# Substitutions in a nanobody against the DNA polymerase III chi subunit

The starting nanobody covered a patch of short helices and loops on the chi subunit of DNA polymerase III from Alphaproteobacteria. This surface combined exposed tryptophans, tyrosines and prolines with an acidic stretch.

Target sequence: MRVDFYHLQRSSLEQVLPKLAQMCYSRGLRLLIRTSVEDRAEYLNGLLWTYDANSWLPHGTQKDGYDAEQPVYITSAENNPNNATVVMLTDGGSFDEIKTFERCLNIFDGNDEDAVIQARKLWKSAVEARAEAYYWQQSADGRWEMKASKVPEEEGK

Starting nanobody: QVQLVESGGGLAQAGGSLRLSCAASGRTLSNFMYAWFRQPPGKEREFVAAGYWGGDSKYYADSVKGRFTISRDNAKNTVYLQMNSLKPEDTAVYYCAAYELPSSSSARGELYWGQGTQVTVSS

Structure prediction before any mutation:
């Protein structure tokens, strides 16, 4: 289990989320995007149709059907209808909500104090559960740089 | 080998209408999602409309909402874009696209693009 924390400072969710989703799709990884409320899931679903791309990123929600076949699925429910191995959190979440996935992408607004607090709680819970945790910030030129990590020690050797 | 073929483009006057068609050649696509994109002169390609073959979900760019309607004819395995109240700004090459959904064991399906059809709207 691995959790990556993407600290938004200069870039918006609207700039970062589609790129990370495209990365998962390009690597053949099924992605579940999980939001706190349905209105946000609907907003992000619309975003993935209209963000300035010369290519199409296939995606869907409960309203679209074919849940089990969607490469990118957006939901506010605590489920995994598209059998995703990667979960993306837009509004935080607990480790219990993500522990069944192979990887979590936690995108949080660094200018929102409550979001930062929730990200630190998730970090602590992930480390306590012996998940790998990685923390990323963007440099001035837009590259993601790892600023912290915690990898559990191997027991018994 | 699947190829998407657009038709129905051409010249229209502002306020007029056109209907674009998109059909797969080679074989019939099974479960798929479908979309129209367009590329205005000197600009990047942009989203126009999308729908799902087996469902009623449909999505539109704000610039065409209320004027354009995406639809399908299951018997003909054909997707349509009805364009009403045309504006000069709608002038573009229109591309059909389809994403054929994978089996539940596959990570992703197959994405197909058409060659495009020119739409020109004169004032």
């Amino acid at each position: 289990m691995r959790v990556d924390f993407y600290h938004l400072q200069r870039s918006s969710l609207e700039q970062v989320l589609p790129k990370l989703a495209q990365m998962c799709y390009s690597r053949g990884l099924r992605l579940l995007i999980r939001t706190s409320v349905e209105d946000r899931a609907e907003y992000l679903n619309g975003l993935l149709w209209t963000y300035d791309a010369n290519s199409w990123l296939p995606h869907g929600t409960q309203k679209d059907g074919y849940d089990a076949e969607q490469p990118v699925y957006i939901t506010s429910a605590e489920n995994n209808p598209n059998n995703a191995t990667v979960v993306m959190l837009t509004d935080g979440g607990s480790f219990d909500e993500i522990k069944t996935f192979e990887r979590c992408l936690n995108i949080f607004d660094g200018n929102d104090e409550d979001a930062v607090i929730q990200a630190r709680k998730l970090w602590k819970s992930a480390v306590e559960a012996r998940a790998e945790a990685y923390y990323w910030q963007q440099s001035a030129d837009g590259r993601w740089e790892m600023k912290a990590s915690k990898v559990p020690e191997e027991e018994g050797k | 080998q699947v190829q998407l073929v657009e038709s129905g483009g051409g010249l229209a006057q502002a306020g007029g209408s056109l209907r674009l068609s998109c059909a797969a050649s080679g074989r019939t696509l099974s479960n798929f999602m479908y979309a129209w994109f367009r590329q205005p002169p000197g600009k990047e390609r942009e989203f126009v409309a999308a729908g799902y073959w087996g469902g009623d979900s449909k999505y539109y760019a704000d610039s065409v909402k209320g004027r354009f309607t995406i639809s399908r004819d299951n018997a003909k395995n054909t997707v349509y874009l009805q364009m009403n109240s045309l504006k000069p700004e709608d002038t573009a090459v229109y591309y059909c696209a389809a994403y054929e959904l994978p089996s539940s064991s596959s990570a992703r399906g197959e994405l197909y693009w058409g060659q495009g059809t020119q739409v020109t709207v004169s004032s």

All structures were computed, and every statement about binding rests on a predicted score for the interface, not on measurement. Residues are numbered sequentially along each chain, not by an antibody scheme. Each variant was built on the running best and compared with it.

## G54R, A98V, Y99K and R108G

In the binder's CDR2, Gly54 made a backbone hydrogen bond to target Tyr66. In CDR3, Ala98 grazed target Trp56, Tyr99 lay against target Tyr25, Trp56, Pro58 and Pro71, and Arg108 bonded to the backbone of target Tyr25 and Ser26.

The variant ranked worse. Arg54 added a salt bridge to target Glu69 and Val98 changed little, but Lys99 lost target Tyr25 and Pro71, and Gly108 made no lasting contact. The CDR3 losses may have outweighed the gain, though the effects could not be separated.

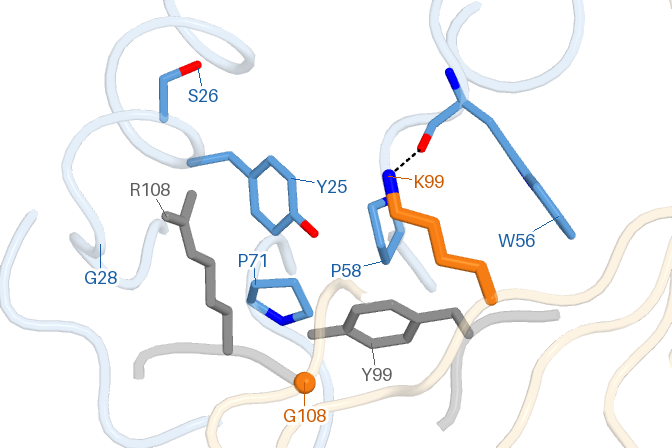
Y99K and R108G near target Tyr25, Ser26, Trp56, Pro58 and Pro71, with old side chains gray, new ones orange and target residues blue. Throughout, dashed lines are the polar contacts of just the one model drawn; the text counts only contacts that most of the models share.

## Y99A

Alanine replaced the binder's Tyr99, removing the ring that spanned target Tyr25, Trp56, Pro58 and Pro71.

This was predicted to weaken binding. Ala99 reached only Trp56 and Pro58, and binder Arg108 also let go of target Tyr25. A methyl group probably covered too little of this nonpolar patch.

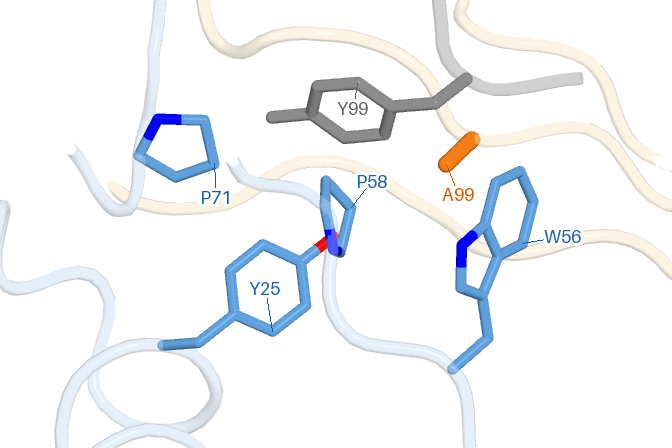
Y99A with target Tyr25, Trp56, Pro58 and Pro71.

## Y99W

The binder's Tyr99, set among the same target rings, was enlarged to tryptophan.

By the score, the variant was inferior. Trp99 kept target Trp56, Pro58 and Pro71 but traded packing against Tyr25 for a hydrogen bond, while binder Arg108 lost its bond to that residue's backbone. Shape seemed to matter here as well as aromatic area.

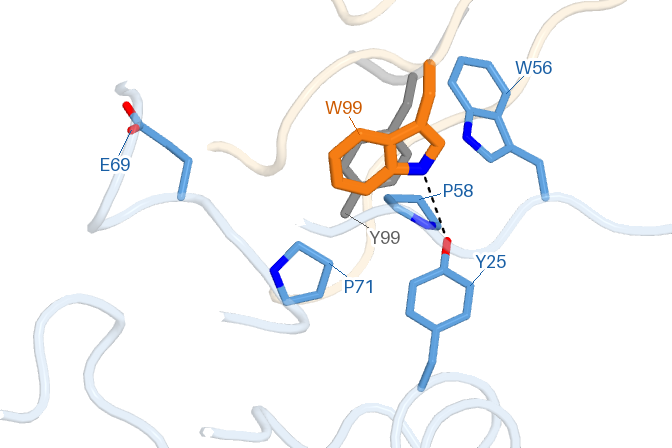
Y99W with target Tyr25, Trp56, Pro58 and Pro71.

## L101F

Binder Leu101, in CDR3, rested against target Tyr66 and Glu69 and was changed to phenylalanine.

The modelled interface improved, and this variant became the running best. Phe101 kept both neighbours and also reached target Gln70, although binder Arg108 lost its bond to target Ser26. The broad, flat ring probably covered this surface more fully than leucine.

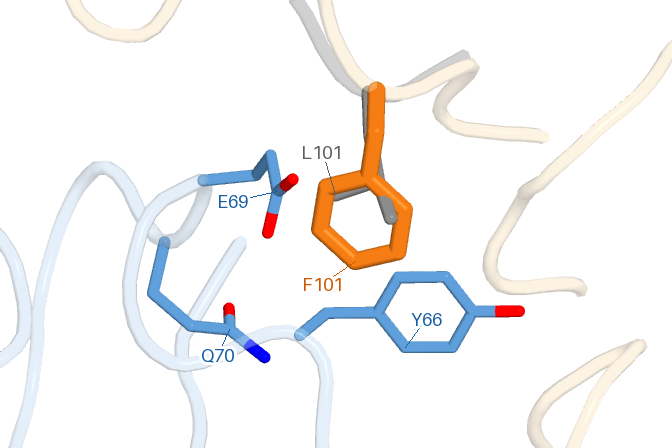
L101F with target Tyr66, Glu69 and Gln70.

## Y52N

Asparagine replaced Tyr52 in the binder's CDR2. In the running best, this tyrosine lay against target Asp64 and Tyr66 and hydrogen-bonded to Gln70 and the His59 backbone.

The model rated the variant less likely to bind. Asn52 touched only target Asp64, bonding to its backbone. The short amide apparently could not replace a ring that held a hydroxyl out to more distant partners.

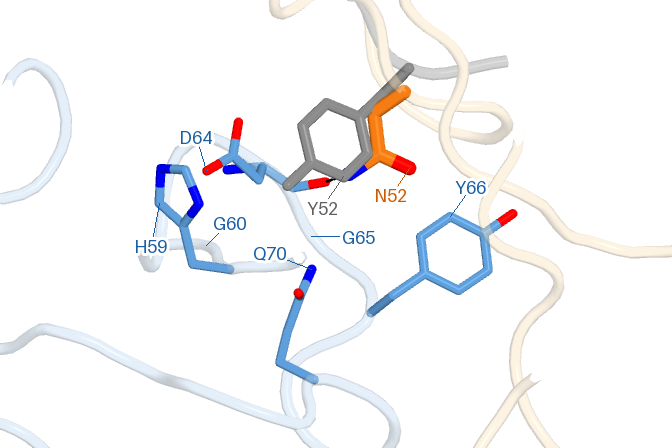
Y52N with target His59, Asp64, Tyr66 and Gln70.

## Y99V

Valine was tried at binder Tyr99, which in the running best contacted target Trp56, Pro58 and Pro71.

The variant ranked worse. Val99 kept Trp56 and Pro58 but fell short of Pro71, and several contacts shifted elsewhere. As with alanine, being nonpolar did not appear to make up for the tyrosine's reach and shape.

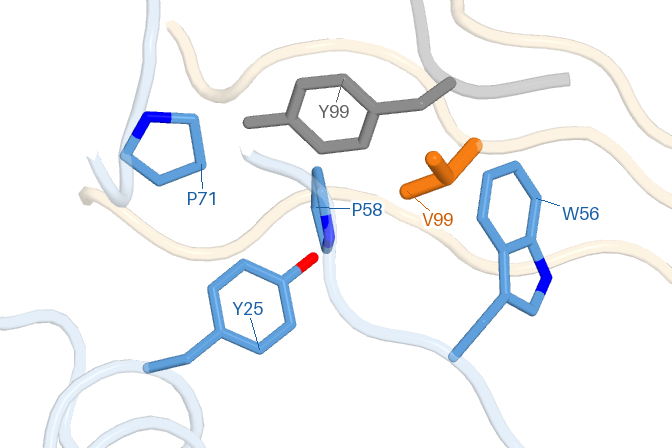
Y99V with target Tyr25, Trp56, Pro58 and Pro71.

## Y52R

Binder Tyr52, which touched target His59, Asp64, Tyr66 and Gln70, became a positively charged arginine.

The modelled interface deteriorated sharply. Arg52 formed a salt bridge with target Asp64 and leaned on Trp49, but gave up the tyrosine's other partners. Nearby, binder Gly54 and Ser57 lost their hydrogen bonds to the target. The charge pair seemed a poor exchange for this wider CDR2 network.

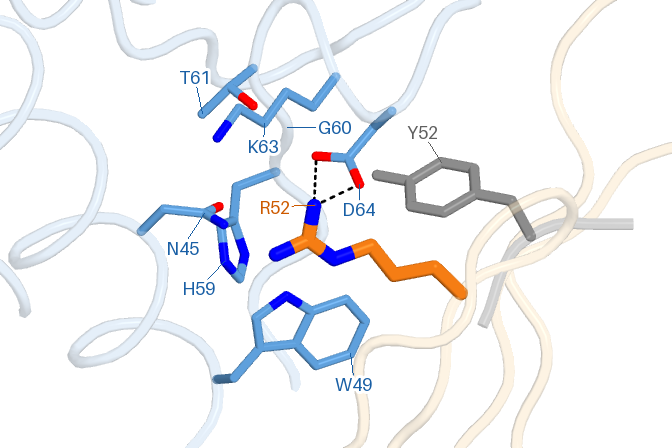
Y52R with target Trp49, His59, Lys63 and Asp64.

## M33I, Y99H, A107P and R108L

Binder Met33, in CDR1, lay against target Trp56 and Pro58, as did Tyr99, which also reached Pro71. Binder Ala107 brushed target Arg30, and Arg108 touched target Gly28.

Together, the substitutions were predicted to weaken binding. Ile33 exchanged target Trp56 for Trp49. His99 lost target Pro71 but gained Tyr25 and a bond to the Trp56 backbone. Pro107 had no stable partner, and Leu108 met target Tyr25 and Ser26. These mixed changes gave no clear explanation.

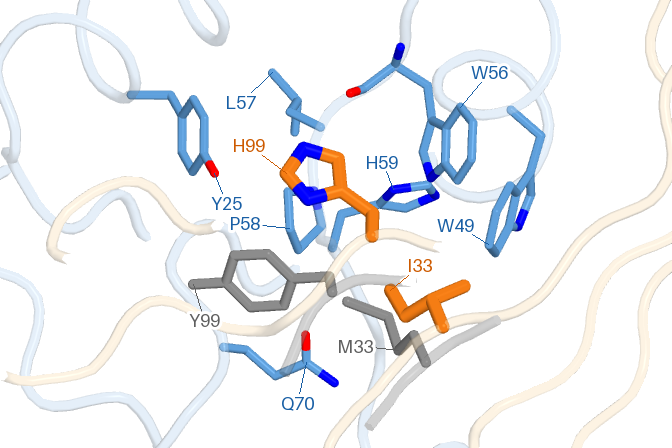
Y99H and M33I with target Tyr25, Trp49, Trp56 and Pro58.

## S105Q

Glutamine replaced Ser105 in the binder's CDR3, whose backbone hydrogen-bonded to target Arg30.

The ranking was essentially unchanged, so serine stayed. Gln105 kept the backbone bond and added a hydrogen bond to target Asn83. At the edge of the interface, where water competes, such a bond may be worth little.

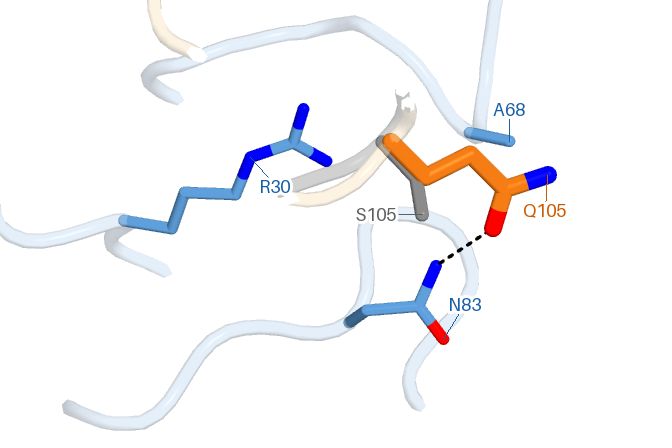
S105Q with target Arg30, Ala68 and Asn83.

## F101V, P102S, S105I and R108S

These substitutions all lay in the binder's CDR3. Phe101 had covered target Tyr66, Glu69 and Gln70, while Pro102 touched Glu69, Ser105 bonded to Arg30, and Arg108 met Gly28.

By the model, this variant was far less likely to bind. It could not be placed reliably on the target, so no new contacts could be read. Losing both an aromatic ring and a stiffening proline may have unsettled the loop, but no single substitution could be blamed.

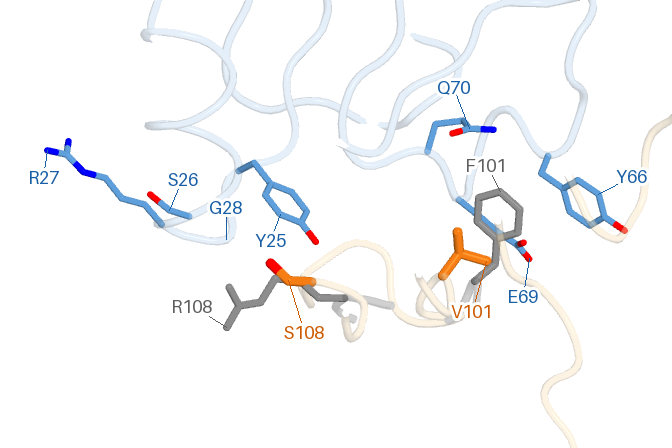
F101V and R108S with target Tyr25, Gly28, Tyr66, Glu69 and Gln70.

## N31M, A50T, R108P and L111D

Binder Asn31 (CDR1) touched target Tyr66, and Ala50 (CDR2) touched target Trp49. In CDR3, Arg108 met target Gly28 and Leu111 lay against target Trp56.

The result was far inferior by the score. Met31 added target Glu69 and Thr50 stayed against Trp49, while Pro108 held no persistent contact. Asp111 left target Trp56 and hydrogen-bonded to Tyr25. Placing a carboxylate where leucine had covered a tryptophan was one plausible cost among several.

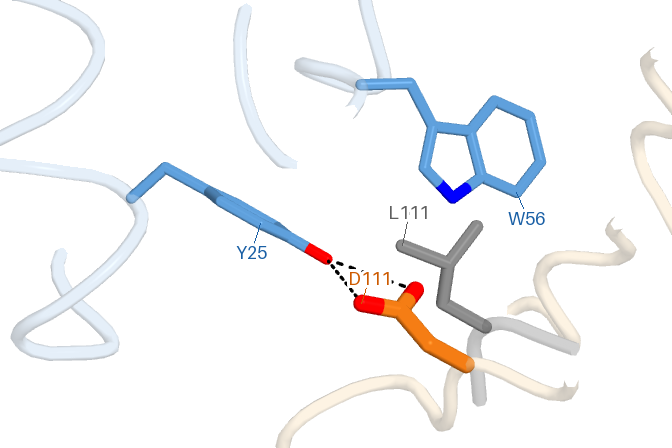
L111D with target Tyr25 and Trp56.

## G54N, Y99S, F101L and L111R

Binder Gly54 bonded to target Tyr66, and Phe101 covered target Tyr66, Glu69 and Gln70. Binder Tyr99 and Leu111 both met target Trp56, with Tyr99 extending to Pro58 and Pro71.

This combination ranked far worse. The binder's Asn54 kept the backbone bond, but Ser99 retained only target Trp56 and Leu101 only Tyr66. Arg111 swapped nonpolar packing for bonds to the backbone of target Ser55 and Trp56, and binder Trp113 lost Trp56. The combined loss of nonpolar cover was the likely cause.

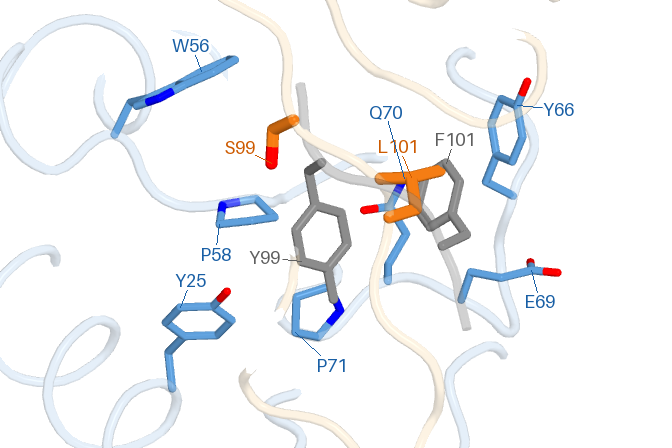
Y99S and F101L with target Trp56, Pro58, Tyr66, Glu69, Gln70 and Pro71.

## S105E

Binder Ser105, held to target Arg30 through its backbone, was changed to glutamate.

The variant was neither superior nor inferior by the score and was not kept. Glu105 preserved the backbone bond, touched target Ala68 and hydrogen-bonded to Asn83. As with glutamine, extra side-chain contacts here seemed to count for little.

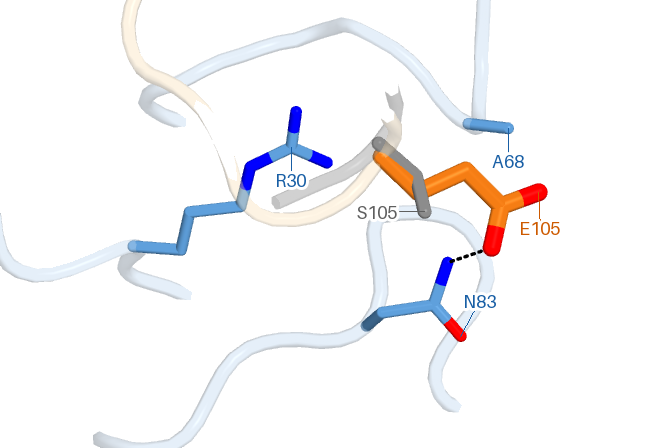
S105E with target Arg30, Ala68 and Asn83.

## S57W

Tryptophan replaced Ser57 in the binder's CDR2, which hydrogen-bonded to target Asp64 and the Lys63 backbone.

Binding was predicted to weaken. Trp57 kept the bond to Lys63 and lay against that residue, but lost Asp64 entirely. A small hydroxyl probably suited the carboxylate better than a bulky indole did.

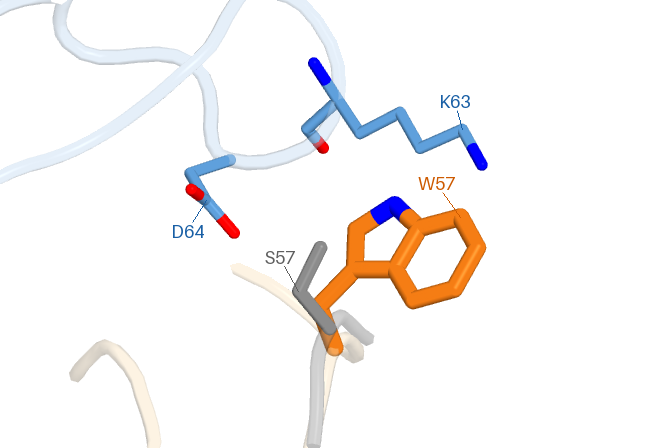
S57W with target Lys63 and Asp64.

## A50G

Binder Ala50 pressed its methyl group against target Trp49, and glycine removed that group.

The variant ranked better and became the running best, carrying L101F with it. Gly50 only skimmed Trp49, but binder Tyr52 now settled against that ring and hydrogen-bonded to target Asp64. The extra room or backbone freedom may have let the tyrosine seat more favourably.

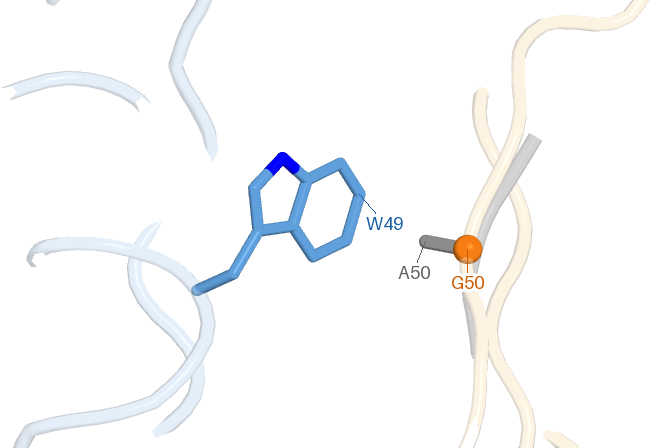
A50G with target Trp49.

## M33Q, G54R, K58P and S103H

In the running best, binder Met33 lay against target Trp49, Trp56 and Pro58, and Gly54 bonded through its backbone to target Tyr66. Binder Lys58 (CDR2) and Ser103 (CDR3) had no regular partners on the target.

The model judged this variant more likely to bind, and all four substitutions were kept. Gln33 preserved the methionine's packing and added hydrogen bonds to target Trp56 and the His59 backbone. Arg54 lay along target Tyr66 and formed a salt bridge with Glu69. The binder's Pro58 and His103 stayed clear of the target.

The pose also shifted, with binder Tyr52 leaving target Trp49 and His59 and bonding to Glu69. The new polar pairings may have helped, but none was tested alone, and G54R had earlier been part of a variant that ranked worse.

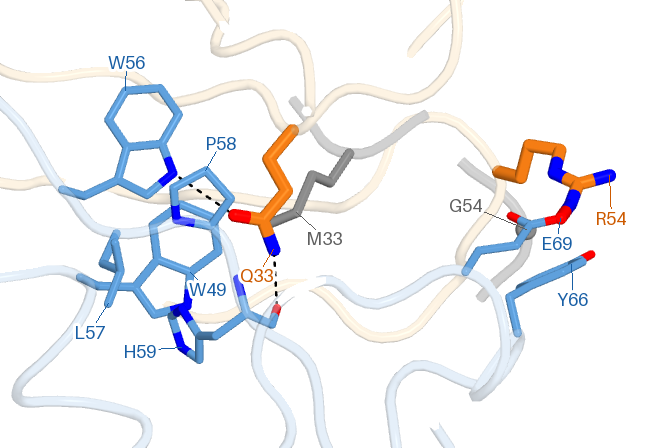
M33Q and G54R with target Trp49, Trp56, Pro58, His59, Tyr66 and Glu69.

## The final design

The best design overall carried M33Q, A50G, G54R, K58P, L101F and S103H. It ranked far better than the start, and its interface was predicted with confidence.

Final nanobody: QVQLVESGGGLAQAGGSLRLSCAASGRTLSNFQYAWFRQPPGKEREFVAGGYWRGDSPYYADSVKGRFTISRDNAKNTVYLQMNSLKPEDTAVYYCAAYEFPHSSSARGELYWGQGTQVTVSS

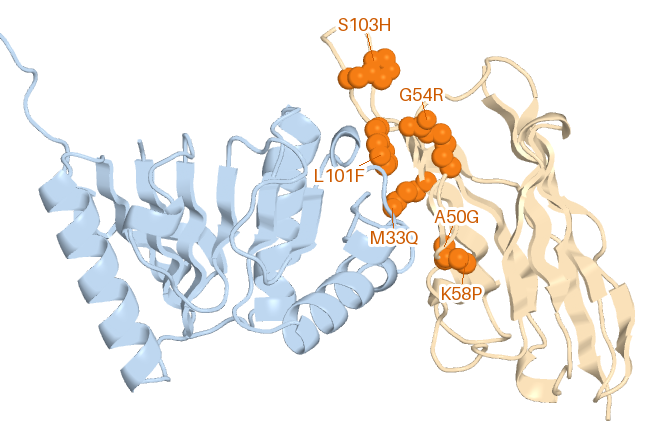
The final complex, with the target pale blue, the binder pale orange and side chains that differ from the start as orange spheres.

## What the predictions favoured on this target

Target Trp56 was the centre of the interface, enclosed by binder Gln33, Ala35, Phe37, Ala97, Tyr99 and Leu111. Target Trp49 was covered by binder Gln33, Phe47 and Tyr59. The predictions favoured tyrosine at binder position 99, where smaller and larger replacements both ranked worse. At 101 they preferred phenylalanine to leucine, and its ring ended up against target Pro58 and Pro71. Leucine at 111 looked worth keeping, although its charged replacements were tried only in combinations.

Along the target's stretch from Lys63 to Glu69, the predictions favoured tyrosine at binder position 52, serine over tryptophan at 57, and glycine over alanine at nearby 50. Glutamine at 33 and arginine at 54 supplied complementary polar contacts, but were supported only as part of a group. Position 105 accepted glutamine or glutamate without gain.

The predictions argued against stripping nonpolar cover from the target's tryptophans and prolines, and against giving up a well-seated tyrosine for a new salt bridge or hydrogen bond.